# Nanobody mutations against a Maricaulis addiction module component

The target was an addiction module component from Maricaulis, possibly a single domain of it.

Target sequence: MTKVDFEKALLDPAGTFDEPEDVVRNDALSREQKKEILERWQHDAEELVVASGEGMPGGGETQLRKVGKALDAV

Starting nanobody, numbered sequentially like the target: QVQLVESGGGLVQAGGSLTLSCVASGRTSIILEMGWFRQAPGKEREFVAAIRRYPPSTNYADSVKGRFTISRDDAKNTVYLQMNSLKPEETAVYYCAADTRRYLPLSGETADYWGQGTQVTVSS

Modelled complex:
């Protein structure tokens, strides 16, 4: 995996991967890289749930659950 | 676990220029926005300028547009504030601030990290 791919993934996880589990399954990422991406994603999802809970596309609580499950699998 | 250290403050005559720097260290990968606030004696701290990593953008207070420029060097984890055509009323302590939030803009009420400040004094 190139530096550009990891930097983009870290700066914009939801725009780089379809689902949090796709981060876990990516063999080009190290365990620490997966953790950083998923922690960024979790931070973003938490912020969004707090900011607009009722208006979130795809359900913010579902995204938090998926990120949490992915973090446990890393 | 982010530390911000400002430098470049000092004394300058009205109409002069000064460049402030803010170096971030520690867990800098979580920072999405950095910027500058200033506080004059007896006044509330006010927003000056900010630069966002993603999506890339800059924002300025109306009072400084056209005279101040914020820029960023990712390799050095450093943000610069170029201040031109300085006025005496811009005498203040200038603070660097950083935020990790994606969906909310940098705010003096919600910024996650702050520097200790650097004094800028503009004499007439």
């Amino acid at each position: 995996m190139t530096k550009v791919d990891f930097e983009k993934a870290l700066l914009d996880p939801a725009g780089t991967f379809d689902e949090p589990e796709d981060v876990v399954r990516n063999d080009a990422l190290s365990r620490e890289q997966k953790k950083e991406i998923l922690e960024r994603w979790q931070h973003d999802a938490e912020e969004l749930v707090v900011a607009s809970g009722e208006g979130m596309p795809g359900g913010g609580e579902t995204q938090l659950r998926k990120v949490g499950k992915a973090l446990d699998a890393v | 676990q982010v530390q911000l250290v400002e430098s470049g403050g000092g004394l300058v005559q009205a109409g002069g220029s000064l460049t402030l720097s803010c170096v971030a260290s520690g867990r800098t990968s979580i920072i999405l926005e950095m910027g500058w606030f200033r506080q004059a004696p007896g006044k509330e701290r006010e927003f000056v300028a900010a630069i966002r990593r993603y999506p890339p953008s800059t924002n300025y207070a109306d009072s400084v547009k056209g005279r101040f420029t914020i820029s960023r060097d990712d390799a050095k984890n450093t943000v610069y504030l170029q201040m031109n055509s300085l006025k005496p009323e811009e005498t203040a302590v200038y603070y660097c601030a950083a935020d990790t939030r994606r969906y909310l803009p940098l705010s003096g009420e919600t910024a996650d990290y702050w520097g200790q400040g650097t004094q800028v004094t503009v004499s007439s």

All structures here were modelled, and each effect on binding was read from a computed interface score rather than measured.

## Step 1: Ile30 to Gln, Arg102 to Asn, Tyr103 to Asn

This variant was far inferior to the starting design by the score, and could not be placed reliably on the target. In CDR3, Arg102 had formed a salt bridge with target Asp44 and hydrogen-bonded to the target's Leu11 backbone, while Tyr103 lay against target Asp44, Glu47 and Leu48. Short, neutral asparagines probably replaced neither the charge nor the aromatic surface. The CDR1 mutation, where Ile30 had made a backbone hydrogen bond to target Arg40, could not be judged separately. The start remained the working design.

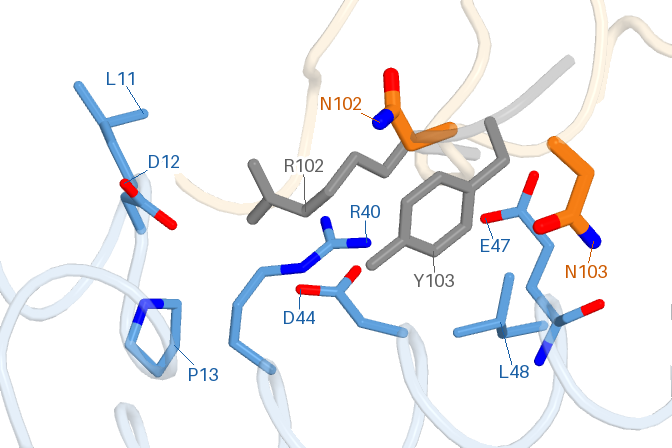
Arg102 to Asn and Tyr103 to Asn laid onto the earlier pose, with old side chains gray, new ones orange, and target residues including Asp44, Glu47 and Leu48 blue. Here and below, any dashes link polar atoms that lie close in one sampled model; a bond that most other predictions lack is treated as absent in the text.

## Step 2: Ser29 to His, Tyr54 to Phe

The pair was superior by the score and entered the working design. In CDR1, His29 kept serine's contact with target Leu10 and also reached target Glu36, packing against it and forming a hydrogen bond. In CDR2, Phe54 gave up tyrosine's hydrogen bond to target Asp12 but still rested on target Leu11 and Asp12. Histidine's longer reach may have supplied the gain, though neither mutation was tested alone.

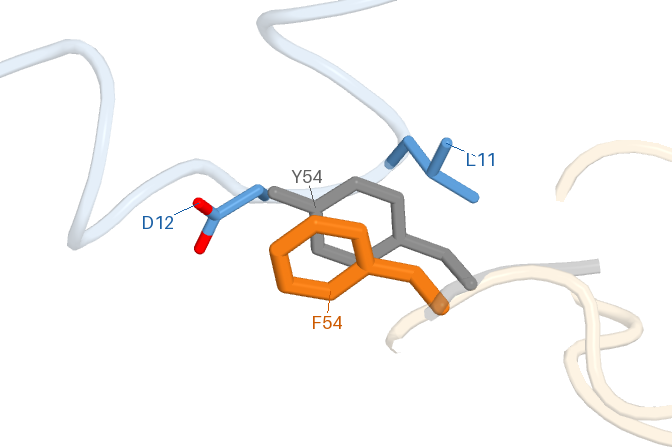
Tyr54 to Phe beside target Leu11 and Asp12.

## Step 3: Phe54 to Met, Arg102 to Gly

By the score, these mutations were far inferior to the working design. No dependable binding pose emerged. Glycine left no side chain to pair with target Asp44, and methionine put a flexible chain where a flat ring had covered target Leu11 and Asp12. Either loss could have been responsible.

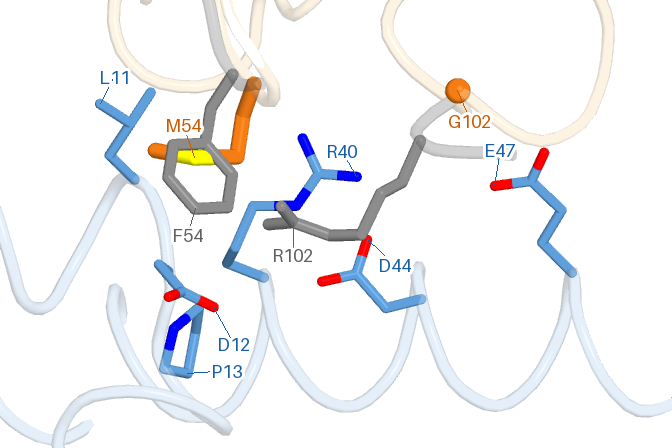
Arg102 to Gly and Phe54 to Met laid onto the earlier pose, near target Leu11, Asp12 and Asp44.

## Step 4: Phe54 to Tyr, Tyr103 to Arg, Leu104 to Gly

The result was again far inferior, with the nanobody's placement uncertain. Tyr54 had been compatible with the starting pose, so suspicion fell on CDR3, where Tyr103 and Leu104 had both hydrogen-bonded to target Glu47 through the backbone. Arginine might seem suited to that acidic patch, but it removed the ring beside target Leu48, and glycine may have loosened the loop.

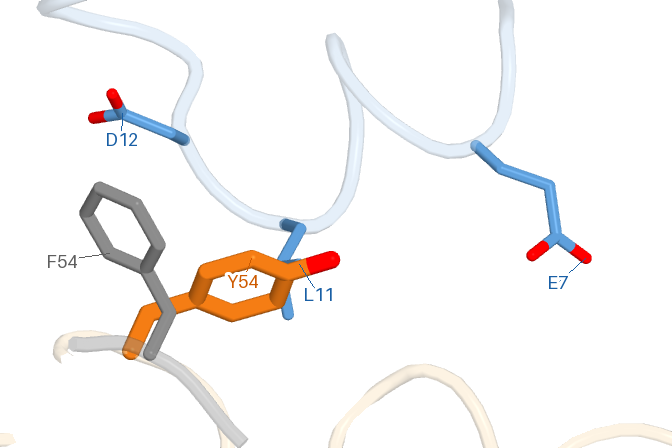
Phe54 to Tyr laid onto the earlier pose, with target Glu7, Leu11 and Asp12.

## Step 5: Thr100 to Gln, Arg101 to Tyr, Arg102 to Lys

The score rated this CDR3 variant far inferior. Its pose was too uncertain to show new contacts. Previously, Thr100 had hydrogen-bonded to target His43 and, through the backbone, to target Arg40, while Arg101 leaned on target Glu47. Lys102 conserved the positive charge, but it lacked the broad guanidinium group that probably let arginine engage target Asp44 and Leu11 together.

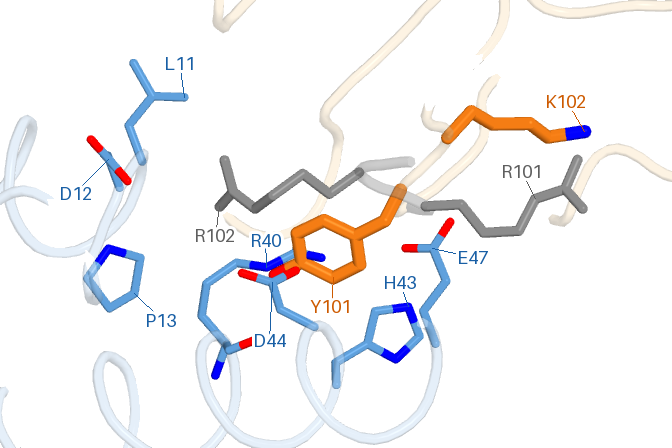
Arg102 to Lys and Arg101 to Tyr laid onto the earlier pose, near target Leu11, Asp44 and Glu47.

## Step 6: His29 to Gln, Thr100 to Leu, Arg102 to Lys

This combination also proved far inferior and gave no trustworthy complex. Leucine removed the Thr100 hydroxyl, a natural partner for target His43, and glutamine replaced the ring that touched target Leu10 and Glu36. The repeated result with Lys102 suggested that charge alone was insufficient, although Thr100 had changed both times as well.

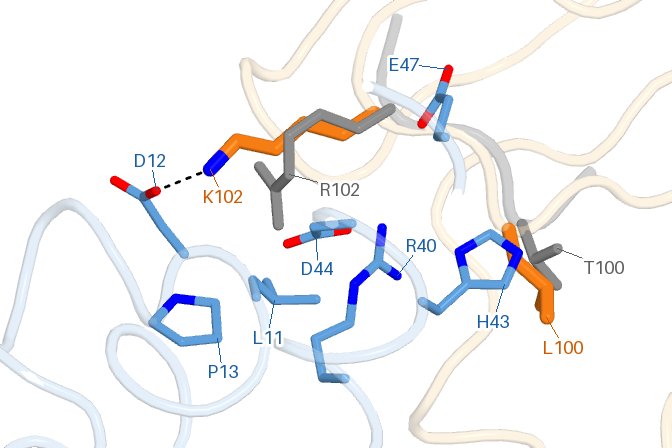
Arg102 to Lys and Thr100 to Leu, with target Arg40, His43 and Asp44.

## Step 7: Leu32 to Asp, Arg53 to Leu, Leu104 to His

A far inferior score followed, and the binding mode was unresolved. Leu32 in CDR1 had packed against target Arg40, Arg53 in CDR2 against target Leu11, and Leu104 had made its backbone bond to target Glu47. Aspartate offered a charge complementary to arginine, but sacrificed a nonpolar surface that may have mattered more. The three effects could not be separated.

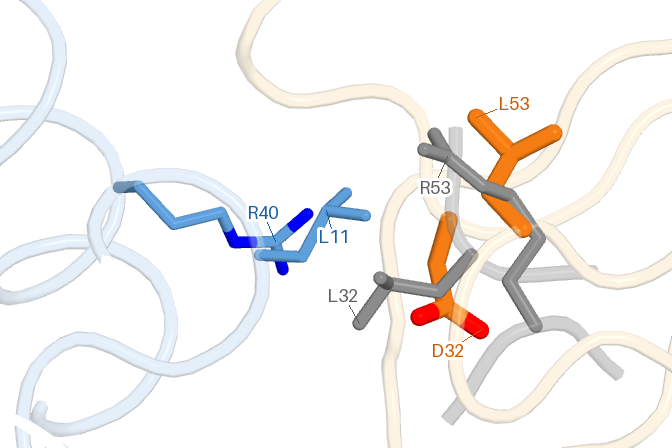
Leu32 to Asp and Arg53 to Leu beside target Arg40 and Leu11.

## Step 8: Leu32 to Phe, Arg101 to Gly, Tyr103 to Pro

Relative to the working design, this set was far inferior, and modelling did not settle on a pose. Arg101 and Tyr103 had both lain against target Glu47. Glycine removed one side chain, while proline removed the other's aromatic ring along with a backbone NH available for hydrogen bonding. Phe32 may also have been too bulky beside target Arg40.

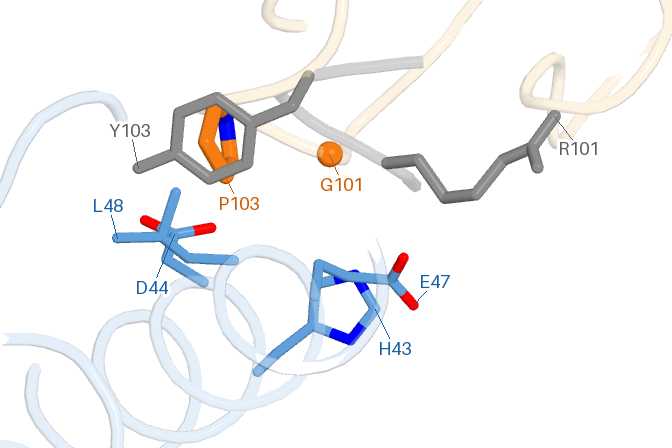
Tyr103 to Pro and Arg101 to Gly, with target His43, Asp44, Glu47 and Leu48.

## Step 9: Leu32 to Pro, Phe54 to Ile, Arg101 to Met

These mutations came out far inferior, without a credible docked arrangement. Proline may have distorted CDR1 beside target Arg40, isoleucine lacked the flat face that had covered target Leu11 and Asp12, and methionine removed a positive charge next to target Glu47. The step 2 variant remained the working design.

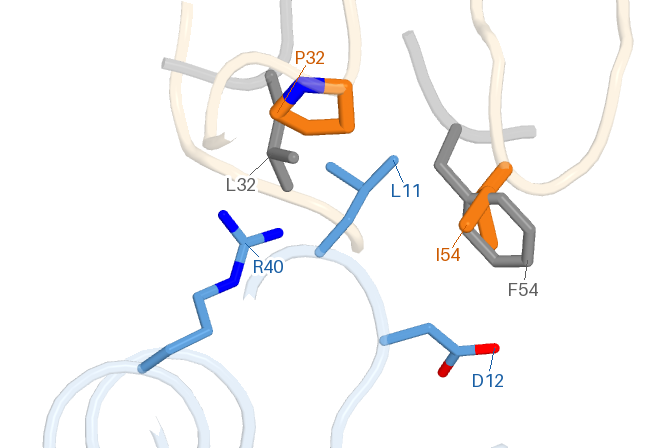
Phe54 to Ile and Leu32 to Pro near target Leu11, Asp12 and Arg40.

## Step 10: Ile30 to Leu, Ile31 to Val, Arg53 to Phe

The score placed this variant superior to the working design, and all three mutations were carried forward. Leu30 kept the backbone hydrogen bond to target Arg40 and added packing against target His43. Val31 grazed target Arg40, where isoleucine had had no consistent contact. Phe53 took over arginine's packing on target Leu11, plausibly a better nonpolar match. Together these apparently outweighed the loss of Tyr103's contact with target Asp44 and Leu104's backbone bond to target Glu47.

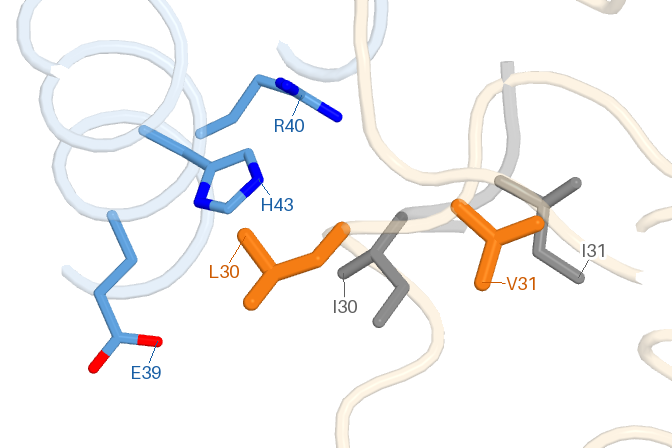
Ile30 to Leu and Ile31 to Val, with target Glu39, Arg40 and His43.

## Step 11: Asp99 to Leu, Arg101 to Lys, Leu104 to Tyr

This CDR3 variant was superior by the score and became the working design. The contacts did not explain why. Lys101 rested on target Glu47 as arginine had, Tyr104 only brushed that residue, like the leucine before it, and neither Asp99 nor Leu99 steadily touched the target. An effect on loop shape, or from removing an acid near an acidic surface, was possible.

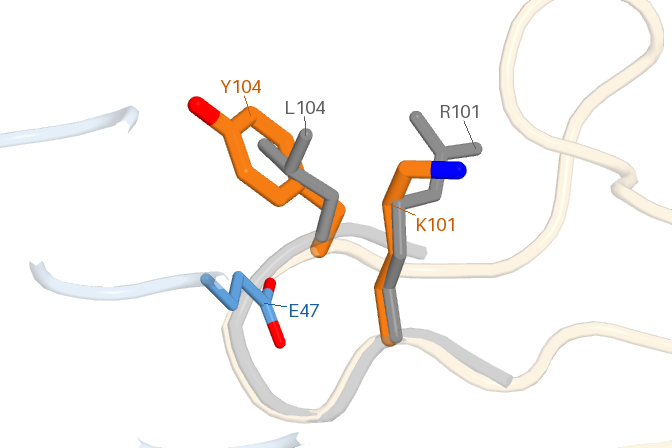
Arg101 to Lys and Leu104 to Tyr beside target Glu47.

## Step 12: Leu30 to Gln, Leu32 to Met

The pair was far inferior by the score. Gln30 retained the backbone bond to target Arg40 but lost leucine's packing on target His43, while Met32 still lay against target Arg40. Elsewhere, salt bridges appeared from binder Lys76 to target Glu7 and from binder Arg102 to target Asp12, and binder Asp74 no longer sat near the like-charged Glu7. These seemingly favorable changes did not compensate, perhaps because the close fit of the leucines mattered more.

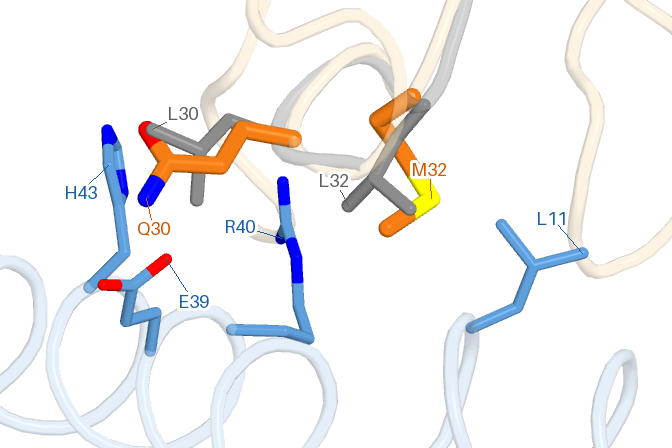
Leu30 to Gln and Leu32 to Met, with target Leu11, Glu39, Arg40 and His43.

## Step 13: His29 to Ser, Leu30 to Ile, Phe54 to Tyr

Restoring these starting residues gave a far inferior design. In the working design, His29 touched target Leu10 and Glu36, and its hydrogen bond now went to target Glu39. Ser29 kept only the Glu36 contact. Tyr54 stayed on target Leu11 and Asp12 but lost a contact that Phe54 had by then made with target Lys8. Ile30 matched leucine's contacts, so positions 29 and 54 were the likelier causes.

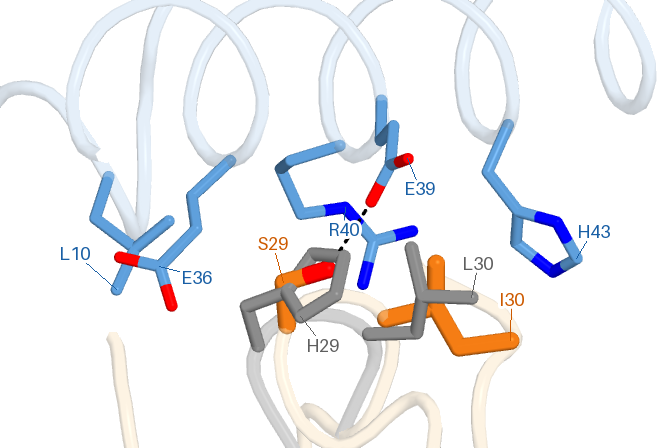
His29 to Ser and Leu30 to Ile, with target Leu10, Glu36, Glu39 and His43.

## Step 14: Arg27 to Lys, Thr100 to Arg, Arg102 to Asn

The score was far inferior, and the nanobody's position on the target became unclear. Arg27 in CDR1 had formed a salt bridge with target Glu39, which lysine could in principle preserve. The CDR3 mutations looked more disruptive: Arg100 put a large cation where threonine had fitted against target Arg40 and His43, and Asn102 could not form a salt bridge with target Asp44.

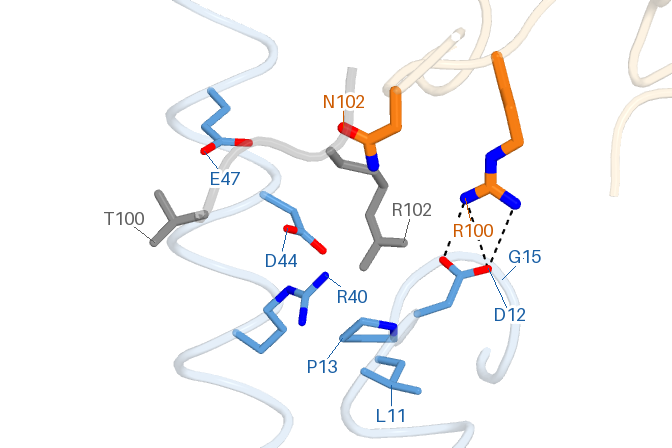
Arg102 to Asn and Thr100 to Arg near target Arg40, Asp44 and Glu47.

## Step 15: Leu30 to Tyr, Val31 to Gln

By the score, this CDR1 pair was far inferior. Tyr30 kept the backbone bond to target Arg40 and spread across target Glu39, Arg40 and His43, while Gln31 lightly touched target Leu11 instead of Arg40. However, binder His29 lost its packing on target Glu36 and its hydrogen bond to Glu39, and binder Phe53 came away from target Leu11. The larger side chains seemed to gain local contact at their neighbors' expense.

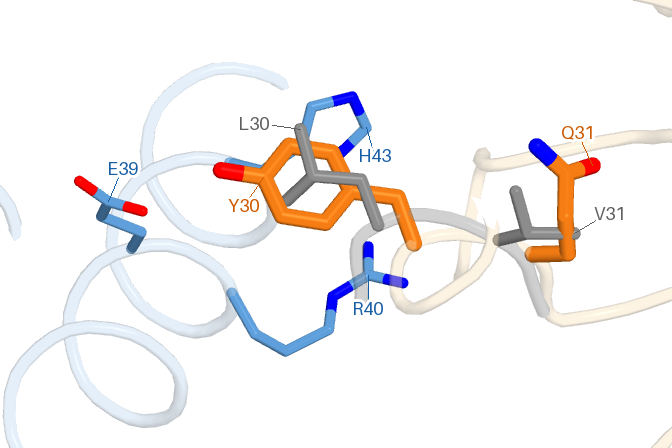
Leu30 to Tyr and Val31 to Gln beside target Glu39, Arg40 and His43.

## Step 16: Leu32 to Tyr, Arg102 to Tyr

The two tyrosines were far inferior to the working design, and no convincing pose was found. Tyr102 could not reproduce arginine's charge pairing with target Asp44, and Tyr32 may have crowded the space that leucine had filled against target Arg40.

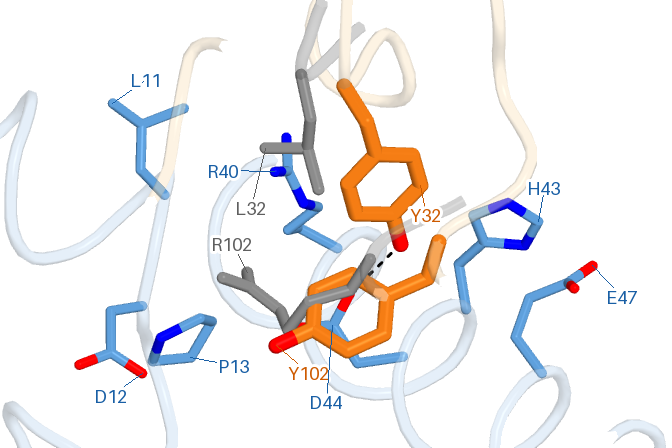
Arg102 to Tyr and Leu32 to Tyr, with target Leu11, Arg40 and Asp44.

## The final design and what the predictions favor

The best design was that of step 11, which also carried the mutations of steps 2 and 10. It was far superior to the start by the score, and its interface was predicted with confidence.

Final sequence: QVQLVESGGGLVQAGGSLTLSCVASGRTHLVLEMGWFRQAPGKEREFVAAIRFFPPSTNYADSVKGRFTISRDDAKNTVYLQMNSLKPEETAVYYCAALTKRYYPLSGETADYWGQGTQVTVSS

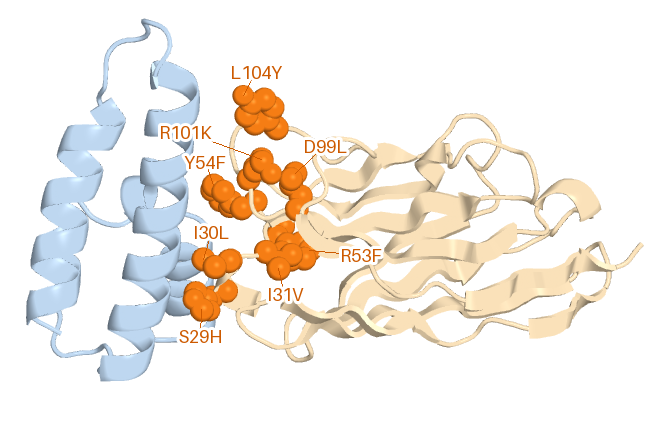
The final complex, with the target pale blue, the nanobody pale orange, and side chains that differ from the start as orange spheres.

The predictions favored a CDR3 fitted to the target's helical stretch from Arg40 to Leu48. Binder Arg102 linked target Leu11, Asp44 and Glu47, despite lying close to the positive Arg40. Around it, small polar Thr100 engaged target Arg40 and His43, lysine or arginine at 101 lay against target Glu47, and aromatic Tyr103 covered target Glu47 and Leu48.

In CDR1, the favored residues were Arg27 and His29 facing target Glu39, with the histidine also covering target Leu10 and Glu36, and medium-sized nonpolar Leu30 and Leu32 against target His43 and Arg40. In CDR2, the best design set Phe53 and Phe54 against target Leu11, with Phe54 extending to target Lys8 and Asp12.

The predictions argued against replacing binder Arg102, even with lysine, or Tyr103, since every such variant lost a reliable pose. They also disfavored replacing Thr100 or Leu32, polar or bulky residues at 30, and nonaromatic ones at 54. Because mutations always came in groups, these preferences were inferences, and extra salt bridges or broader local contact did not guarantee better predicted binding.